Target, a bacterial ester cyclase: MNNSDIVRASIDAIWCRGELDRIPEFYTEDFVSHQPATPGFHWPPGHEGVREVVARMRTTFPDYHESPKFVISEGDLVAVHQLNTGTNTGDGPFPPTGKRFEAIDAMVCKMRDGKIAEQWGLLDLYAIVVQLGVREPVPGLIN

Starting design, a 68-residue minibinder: KKMTIKDFMEYMKQLKKFQDQVGYPGPNKKKVKELIEFFKKHIKEYPDMKEQAEVTLKKIEKLLKAMN

This is the structural model for those sequences.
């Protein structure tokens, strides 16, 4: 199984299916995720960090899904451009809105011994909060 | 052309710059125009990623139009 296949499998099993007991199959124990500073959002280290973030996403969006659209790998790096979707029917940082979102998620994963050891992510949070109706759009930027 | 990881990381930097334009303190017209030029060139150079990059380009173009 090459590194791109491992990353695609992790997205399916962990993020799309919520098979949290399988996190040790895909992530190193010392896993670290990097993303731009976002108020109220943090990514704790290790397997417990992955478990916490996945569980939170799937609680807020029970139908949460990630669809890889472009994947390349070179050496120990895998780059992914994907479309993330969900419907806000569950609890989260605000009462459920009932609205659906579609947002771009771009990331680079660094692999070690067939597992994800480090990740740099860039989720389009603006698209999510506007589509959920939590924030007003910048004029002309809807859709 | 085949996109490298280095090229994808540059693409991610440009995505981040666009996301900054919709945040505080607000969009800058010169920077928005520079983003449009980057994405047009990227689409031409890396057709394998054209569909994905076009989604963002259309959003950037709508933002520029709204700023006029």
């Amino acid at each position: 199984m090459n590194n791109s296949d491992i990353v695609r499998a992790s997205i399916d099993a962990i993020w799309c299916r919520g098979e949290l007991d399988r996190i040790p199959e895909f992530y190193t124990e010392d896993f670290v995720s990097h993303q731009p500073a976002t108020p109220g959002f943090h990514w704790p280290p290790g397997h417990e960090g992955v478990r916490e973030v996945v569980a939170r996403m799937r609680t807020t969006f029970p139908d949460y899904h990630e669809s890889p659209k472009f994947v390349i790998s070179e050496g120990d790096l895998v780059a992914v451009h994907q479309l993330n979707t969900g419907t806000n029917t569950g609890d989260g940082p605000f009462p459920p809105t009932g609205k659906r979102f579609e947002a771009i998620d771009a990331m680079v994963c660094k692999m070690r011994d067939g597992k994800i050891a480090e990740q740099w992510g860039l989720l389009d949070l603006y698209a999510i909060v506007v589509q959920l109706g939590v924030r007003e759009p910048v004029p002309g930027l809807i859709n | 052309k085949k996109m490298t990881i280095k090229d994808f990381m540059e693409y991610m930097k440009q995505l981040k710059k666009f996301q900054d334009q919709v945040g505080y303190p607000g969009p800058n017209k010169k920077k928005v125009k520079e983003l449009i030029e980057f994405f047009k060139k990227h689409i031409k150079e890396y057709p394998d990623m054209k569909e994905q990059a076009e989604v963002t380009l259309k959003k950037i173009e709508k933002l520029l139009k709204a700023m006029n």

The site was largely a surface of target strands, including F70, I72, L77, A79, H81, A106, V108 and L122, bordered by Y126 in a helix and by a loop running from R135 to N143. The binder laid its first helix across this surface, from I5 to V22. M3, M49 and parts of its third helix added further contacts. Nothing here was measured in an experiment: all structures and binding outcomes are computational predictions.

## Round 1: M12Y

Applied to the starting design, M12Y was predicted to be detrimental to binding. In the first helix, methionine had rested against target A106 and M107. Tyrosine kept A106, exchanged M107 for G121 and L122, and hydrogen-bonded to the G121 backbone, while binder Q19 reached target D124. The new contacts brought no advantage, perhaps because a rigid ring fitted this space less comfortably than a flexible chain.

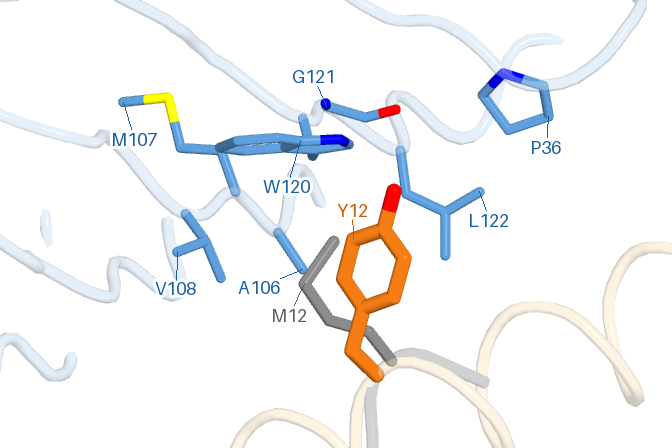
M12Y near target A106, M107, G121 and L122, with the old side chain gray, the new one orange and target residues blue. In every panel, a dashed line is a polar contact in that particular model; the text goes by what most predictions agree on, which may be fewer bonds.

## Round 2: Y11W

Y11W greatly weakened predicted affinity. The first-helix tyrosine had both leaned on target H81 and hydrogen-bonded to it. With tryptophan, the complex could not be modelled reliably. The larger ring lacks tyrosine's hydroxyl, so a lost hydrogen bond, a poor fit or both may have been responsible.

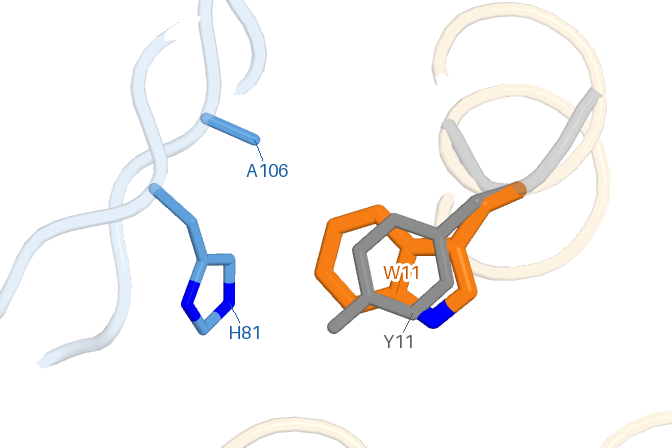
Y11W beside target H81 and A106.

## Round 3: P25G

In simulations of the complex, the P25G variant was predicted to bind more favorably than the starting design. Neither residue at this loop position touched the target consistently. Nearby, the backbone hydrogen bond to target R135 passed from binder V22 to G23, and binder K59 lost contact with target N143. Glycine permits backbone angles that proline forbids, which may have let the loop settle better. The edit was carried forward.

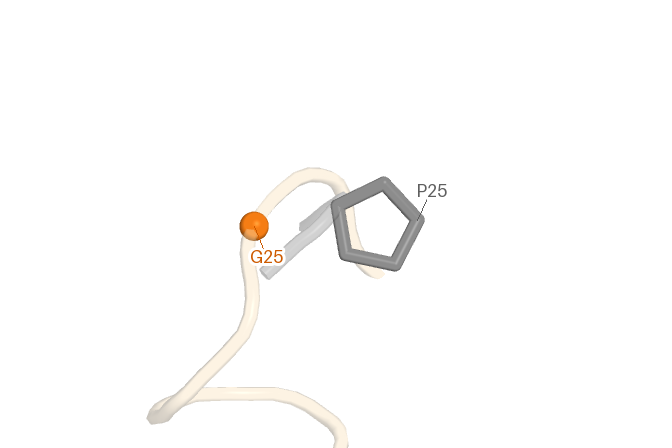
P25G, with no target residue close enough to be drawn.

## Round 4: I5L

For I5L, the predicted binding outlook was negative relative to the best design so far. At the start of the first helix, isoleucine had nestled among target I72, E74, L77 and A79, with a backbone hydrogen bond to E74. Leucine gained S73 but lost A79 and that bond, and binder M3 came away from target I72. Since the two side chains are equally large and similarly hydrophobic, the position of the branch probably mattered.

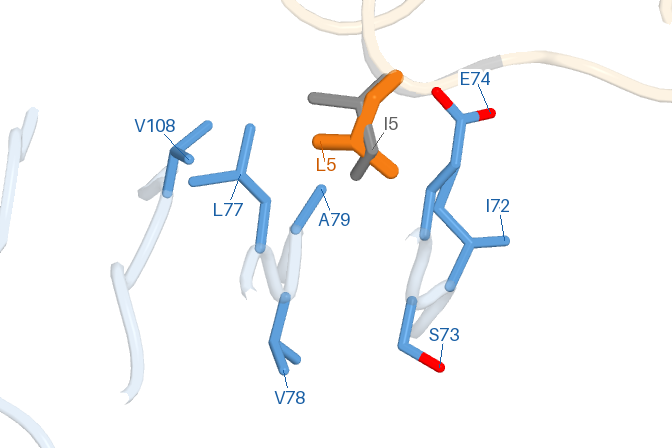
I5L among target I72, S73, E74, L77 and A79.

## Round 5: H42F

With H42F, the computed binding verdict was an improvement. This second-helix position made no lasting target contact before or after, although binder F8 now reached target A106. Phenylalanine might have firmed up the binder's own packing, but the contacts do not establish a cause. The edit was kept, so the best design so far became P25G+H42F.

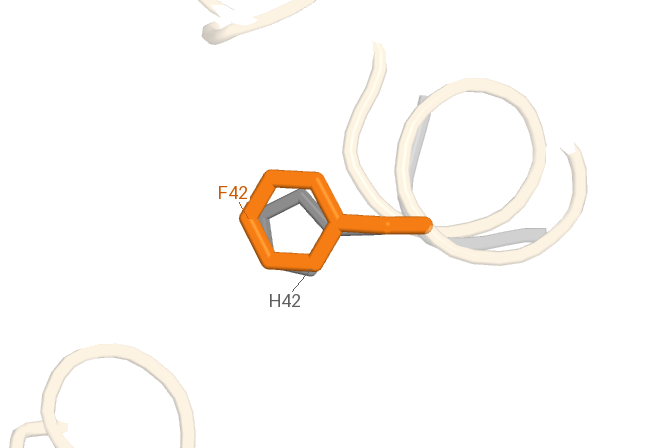
H42F, with no target residue near enough to appear.

## Round 6: A66Y

A66Y was predicted to be neutral for binding. Near the end of the third helix, alanine had only grazed target P139 and G140. Tyrosine lay against P139, while binder M12 lost a contact it had been making with target G121. Aromatic rings often stack well on proline, but this pairing at the edge of the site offered no evident net gain.

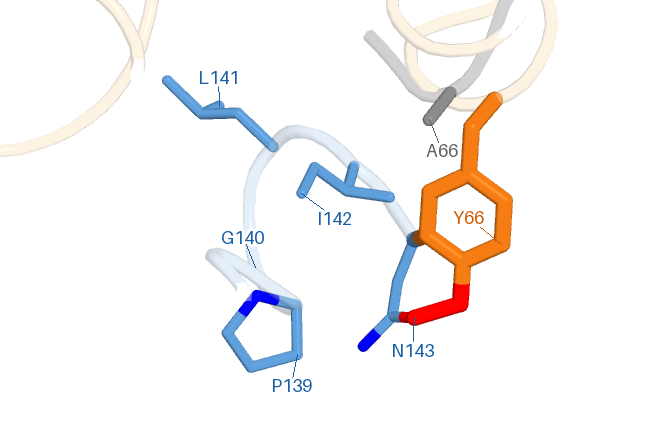
A66Y beside the target loop from P139 to N143.

## Round 7: A66S

A66S left predicted affinity essentially as it was. Serine replaced alanine's glancing contacts with a hydrogen bond to the backbone of target P139. An exposed hydrogen bond often does little more than replace one to water, which could explain the result. Neither substitution at position 66 was retained.

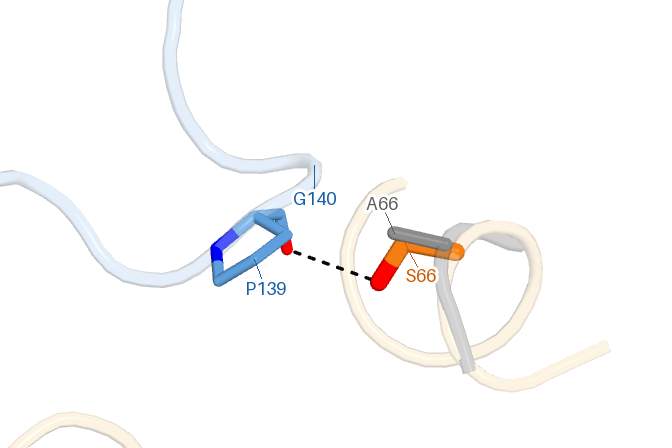
A66S next to target P139 and G140.

## Round 8: M12Q

In the modelled complex, the M12Q variant was expected to bind about as favorably as the best design so far. Methionine's contacts with target A106, M107 and G121 gave way to hydrogen bonds with the backbones of A106 and W120 and a contact with L122. Binder I5 also reached target V78. Glutamine is flexible and close to methionine in size, so the contrast with tyrosine suggested that shape mattered more here than polarity. Methionine stayed.

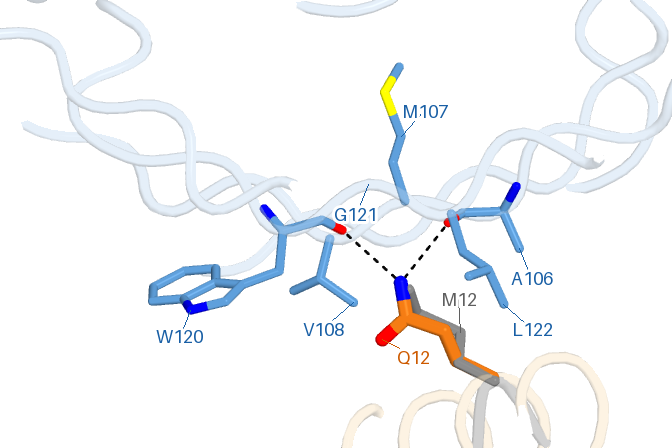
M12Q near target A106, M107, W120, G121 and L122.

## Round 9: I5H

The predicted outlook for I5H was strongly negative. Isoleucine had fitted against target I72, E74, L77 and A79, whereas the histidine variant had no dependable placement on the target. A flat, polar ring was probably a poor substitute in a mostly hydrophobic patch where even leucine had fallen short.

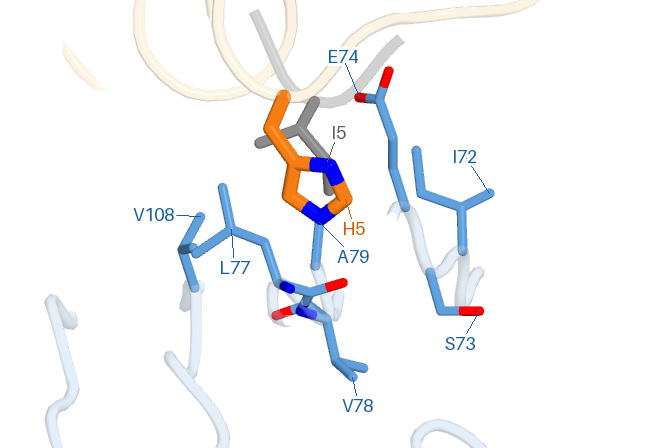
I5H among target I72, E74, L77 and A79.

## Round 10: M49H

The computed verdict on M49H was much worse binding. From the loop before the third helix, methionine had touched both target F70 and H81; histidine kept only F70. Farther away, binder M12 lost target G121 and binder Q19 lost target D124. A pliable, nonpolar chain seemed better able to span both target rings, and replacing it may have disturbed the seating of the first helix.

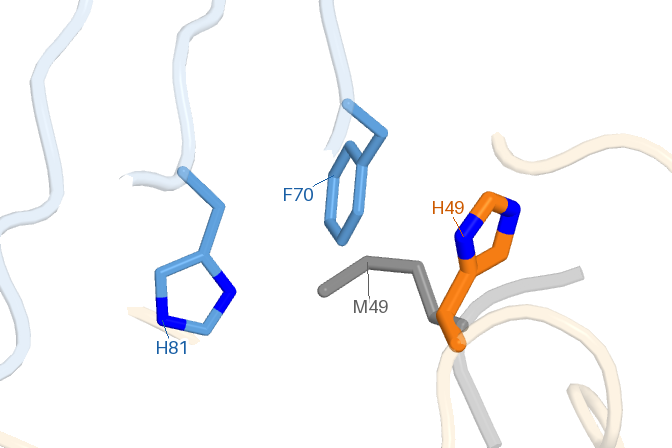
M49H beside target F70 and H81.

## Round 11: V22E

V22E was predicted to have little effect on binding and was not kept. At the end of the first helix, valine had rested on target Y126 and L141. Glutamate stayed against Y126 and formed a backbone hydrogen bond with it, but left L141 and brought its negative charge close to that of target D124. Binder M12 also lost target G121. The gains and losses may have balanced, or the position may simply have contributed little.

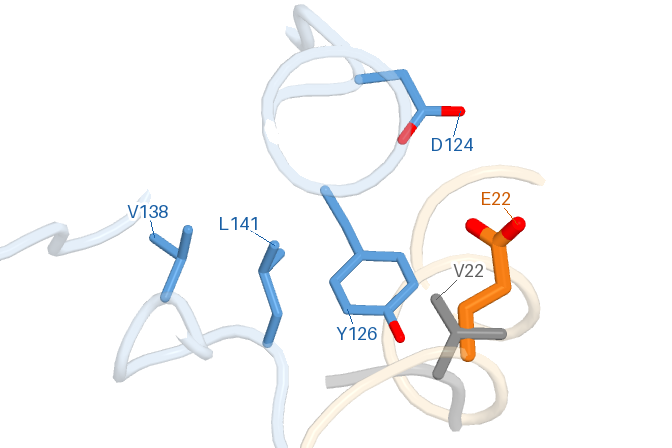
V22E near target D124, Y126 and L141.

## Round 12: M3F

With M3F, predicted affinity remained about the same. Phenylalanine covered target F70 and I72, just as methionine had from this loop ahead of the first helix, although binder F8 lost its own contact with F70. The hydrophobic patch apparently accepted a ring as readily as a chain. The edit was not adopted.

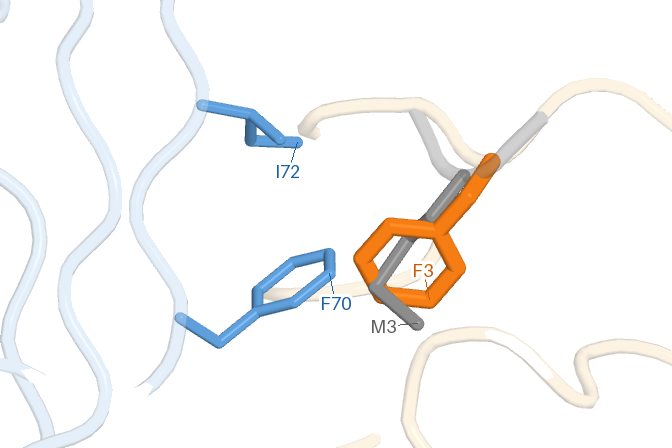
M3F against target F70 and I72.

## Round 13: E37K

In simulations, the E37K variant was predicted to bind about as well as the best design so far. Neither glutamate nor lysine at this second-helix position engaged the target steadily. Reversing a charge away from the interface seemed to matter little, and glutamate remained.

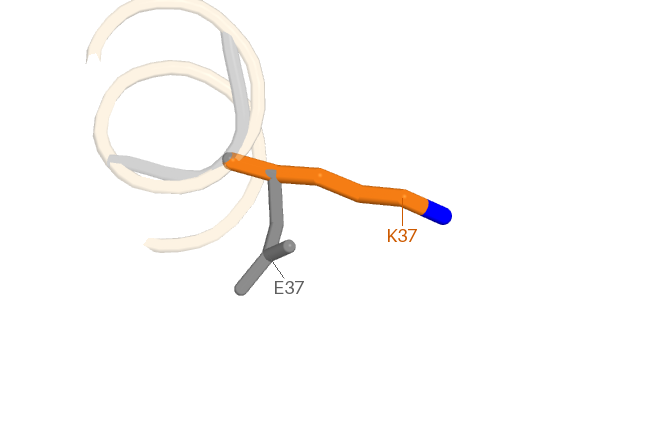
E37K, with no target residue within drawing range.

## Round 14: V22G

The predicted binding outlook for V22G was neutral. Removing the side chain gave up the contacts with target Y126 and L141, while the glycine backbone hydrogen-bonded to target R135. Binder K62 gained target N143, and binder M12 lost target G121. Together with V22E, this suggested that valine's contacts were dispensable or easily compensated. Valine nevertheless stayed, as nothing had been gained.

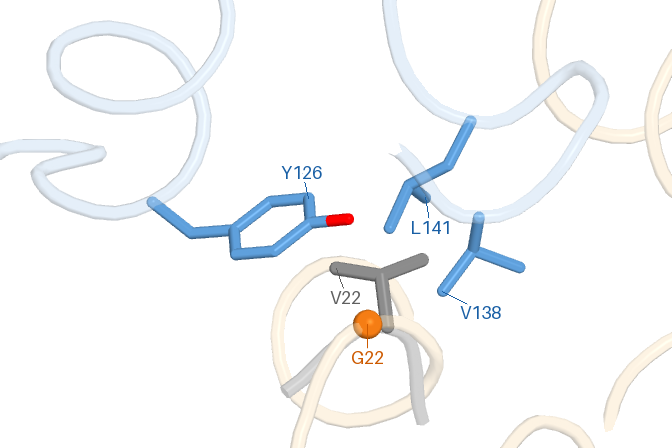
V22G near target Y126, V138 and L141.

## Round 15: L15Y

For L15Y, the verdict was weaker predicted binding. Leucine, midway along the first helix, had lain against target L122. Tyrosine instead reached I104 and D124 and hydrogen-bonded to D124. Its binder neighbors rearranged too: M12 exchanged target G121 for L122, and Q19 traded its contacts with target L122 and D124 for a hydrogen bond to the L123 backbone. The new polar interactions apparently did not repay the loss of the leucine pairing and the surrounding fit.

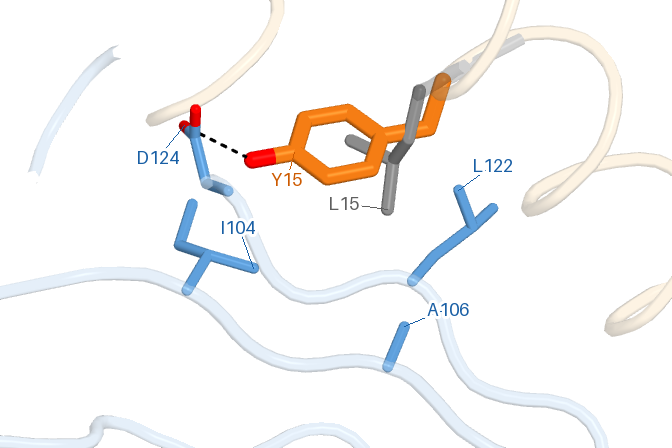
L15Y among target I104, A106, L122 and D124.

## Round 16: I5R

I5R was predicted to be severely detrimental to binding. Isoleucine's fit against target I72, E74, L77 and A79 was replaced by a complex too uncertain to interpret. Although E74 could in principle pair with arginine, a long, charged side chain was probably ill suited to the nonpolar residues around it.

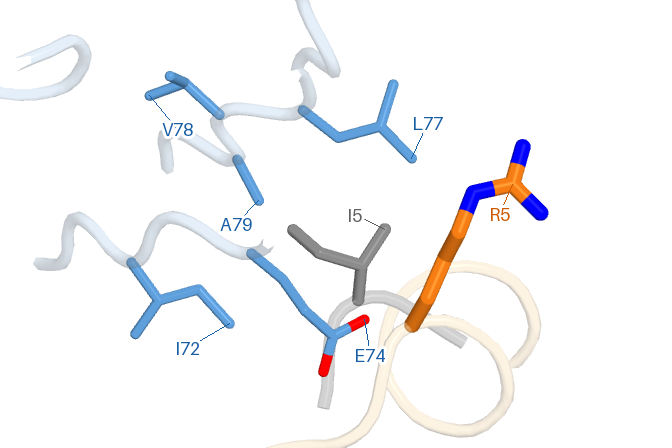
I5R laid onto the earlier design's pose, near target I72, E74, L77 and A79.

## Round 17: M3I

M3I made no appreciable difference to predicted affinity and was set aside. Methionine had touched target F70 and I72, while the shorter isoleucine touched only F70. As with M3F, binder F8 lost F70. Position 3 thus appeared tolerant of quite different hydrophobic shapes.

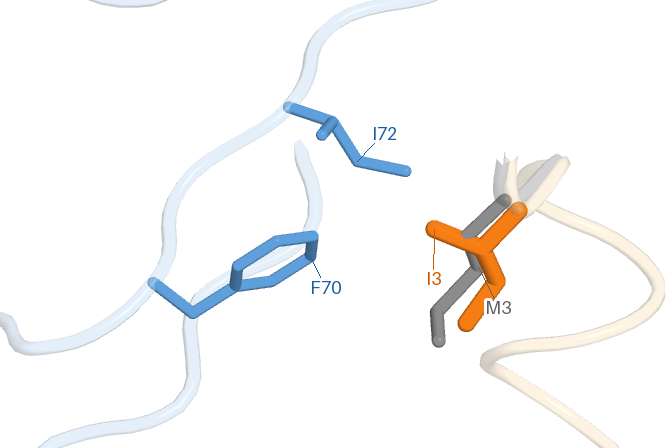
M3I beside target F70 and I72.

## Round 18: I5Y

In simulations, the I5Y variant was predicted to bind far less favorably than the best design so far. No trustworthy arrangement emerged once tyrosine replaced the isoleucine lying among target I72, E74, L77 and A79. The ring was plausibly too large for the space, in keeping with the close shape requirement suggested by the other substitutions here.

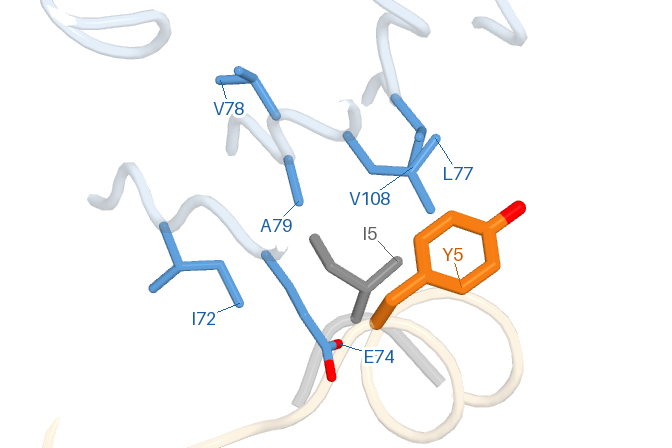
I5Y among target I72, E74, L77, A79 and V108.

## Round 19: I5N

With I5N, the predicted outlook was again strongly negative. Isoleucine's contacts with target I72, E74, L77 and A79 could not be compared with new ones, because the variant's position was unresolved. Asparagine is compact, so excess bulk could not explain every loss at this position. The patch seemed to require nonpolar character as well as the appropriate shape.

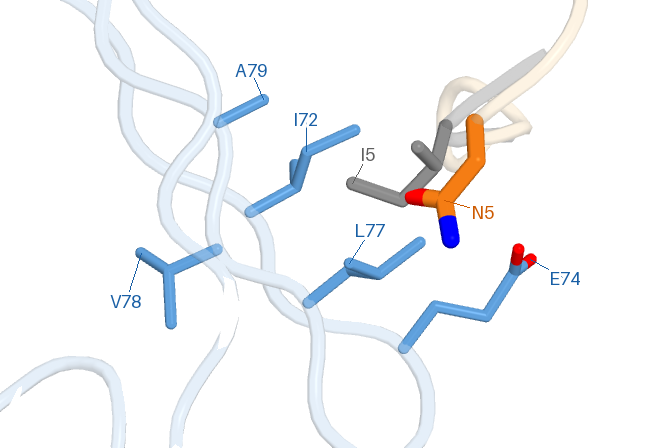
I5N laid onto the earlier design's pose, beside target I72, E74, L77 and A79.

## The resulting design

The best design overall was P25G+H42F: KKMTIKDFMEYMKQLKKFQDQVGYGGPNKKKVKELIEFFKKFIKEYPDMKEQAEVTLKKIEKLLKAMN

It was predicted to bind better than the starting design, and its interface was modelled with confidence. Both retained edits lay at positions without sustained target contact, so their benefit was presumably indirect.

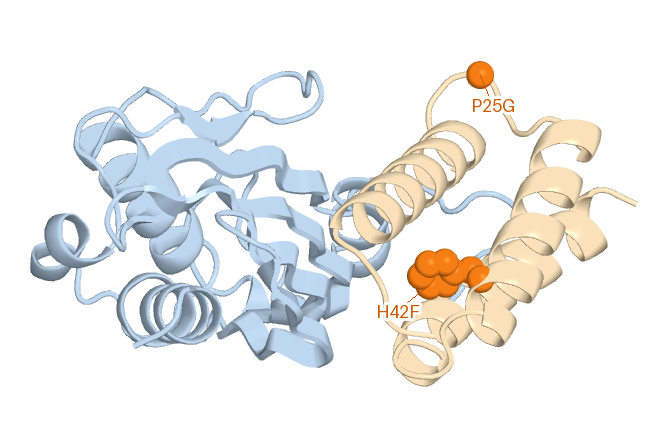
The whole final complex, with the target pale blue, the binder pale orange and the side chains that differ from the start as orange spheres.

## What this target wants from a binder

The predictions favored a helix lying across the target's strands, with closely fitted side chains at a few positions. Binder position 5 needed isoleucine against target I72, L77 and A79; even leucine fared worse, and polar, charged or aromatic replacements fared far worse. Tyrosine at 11 suited target H81, leucine at 15 suited target L122, and methionine at 49 spanned target F70 and H81, though only one alternative was tried at each. Position 12 accepted flexible methionine or glutamine near target A106. Binder F8 also lay centrally on the strands, but was never varied.

The edges were more forgiving. Position 3 accepted each hydrophobic residue tried, and the edits at 22, 37 and 66 made little predicted difference. The models favored keeping glycine at 25 and phenylalanine at 42, and avoiding larger rings at 11, 12 and 15 or histidine at 49. They also cautioned against giving up a close fit for an extra hydrogen bond, since no new side-chain hydrogen bond came with better predicted binding.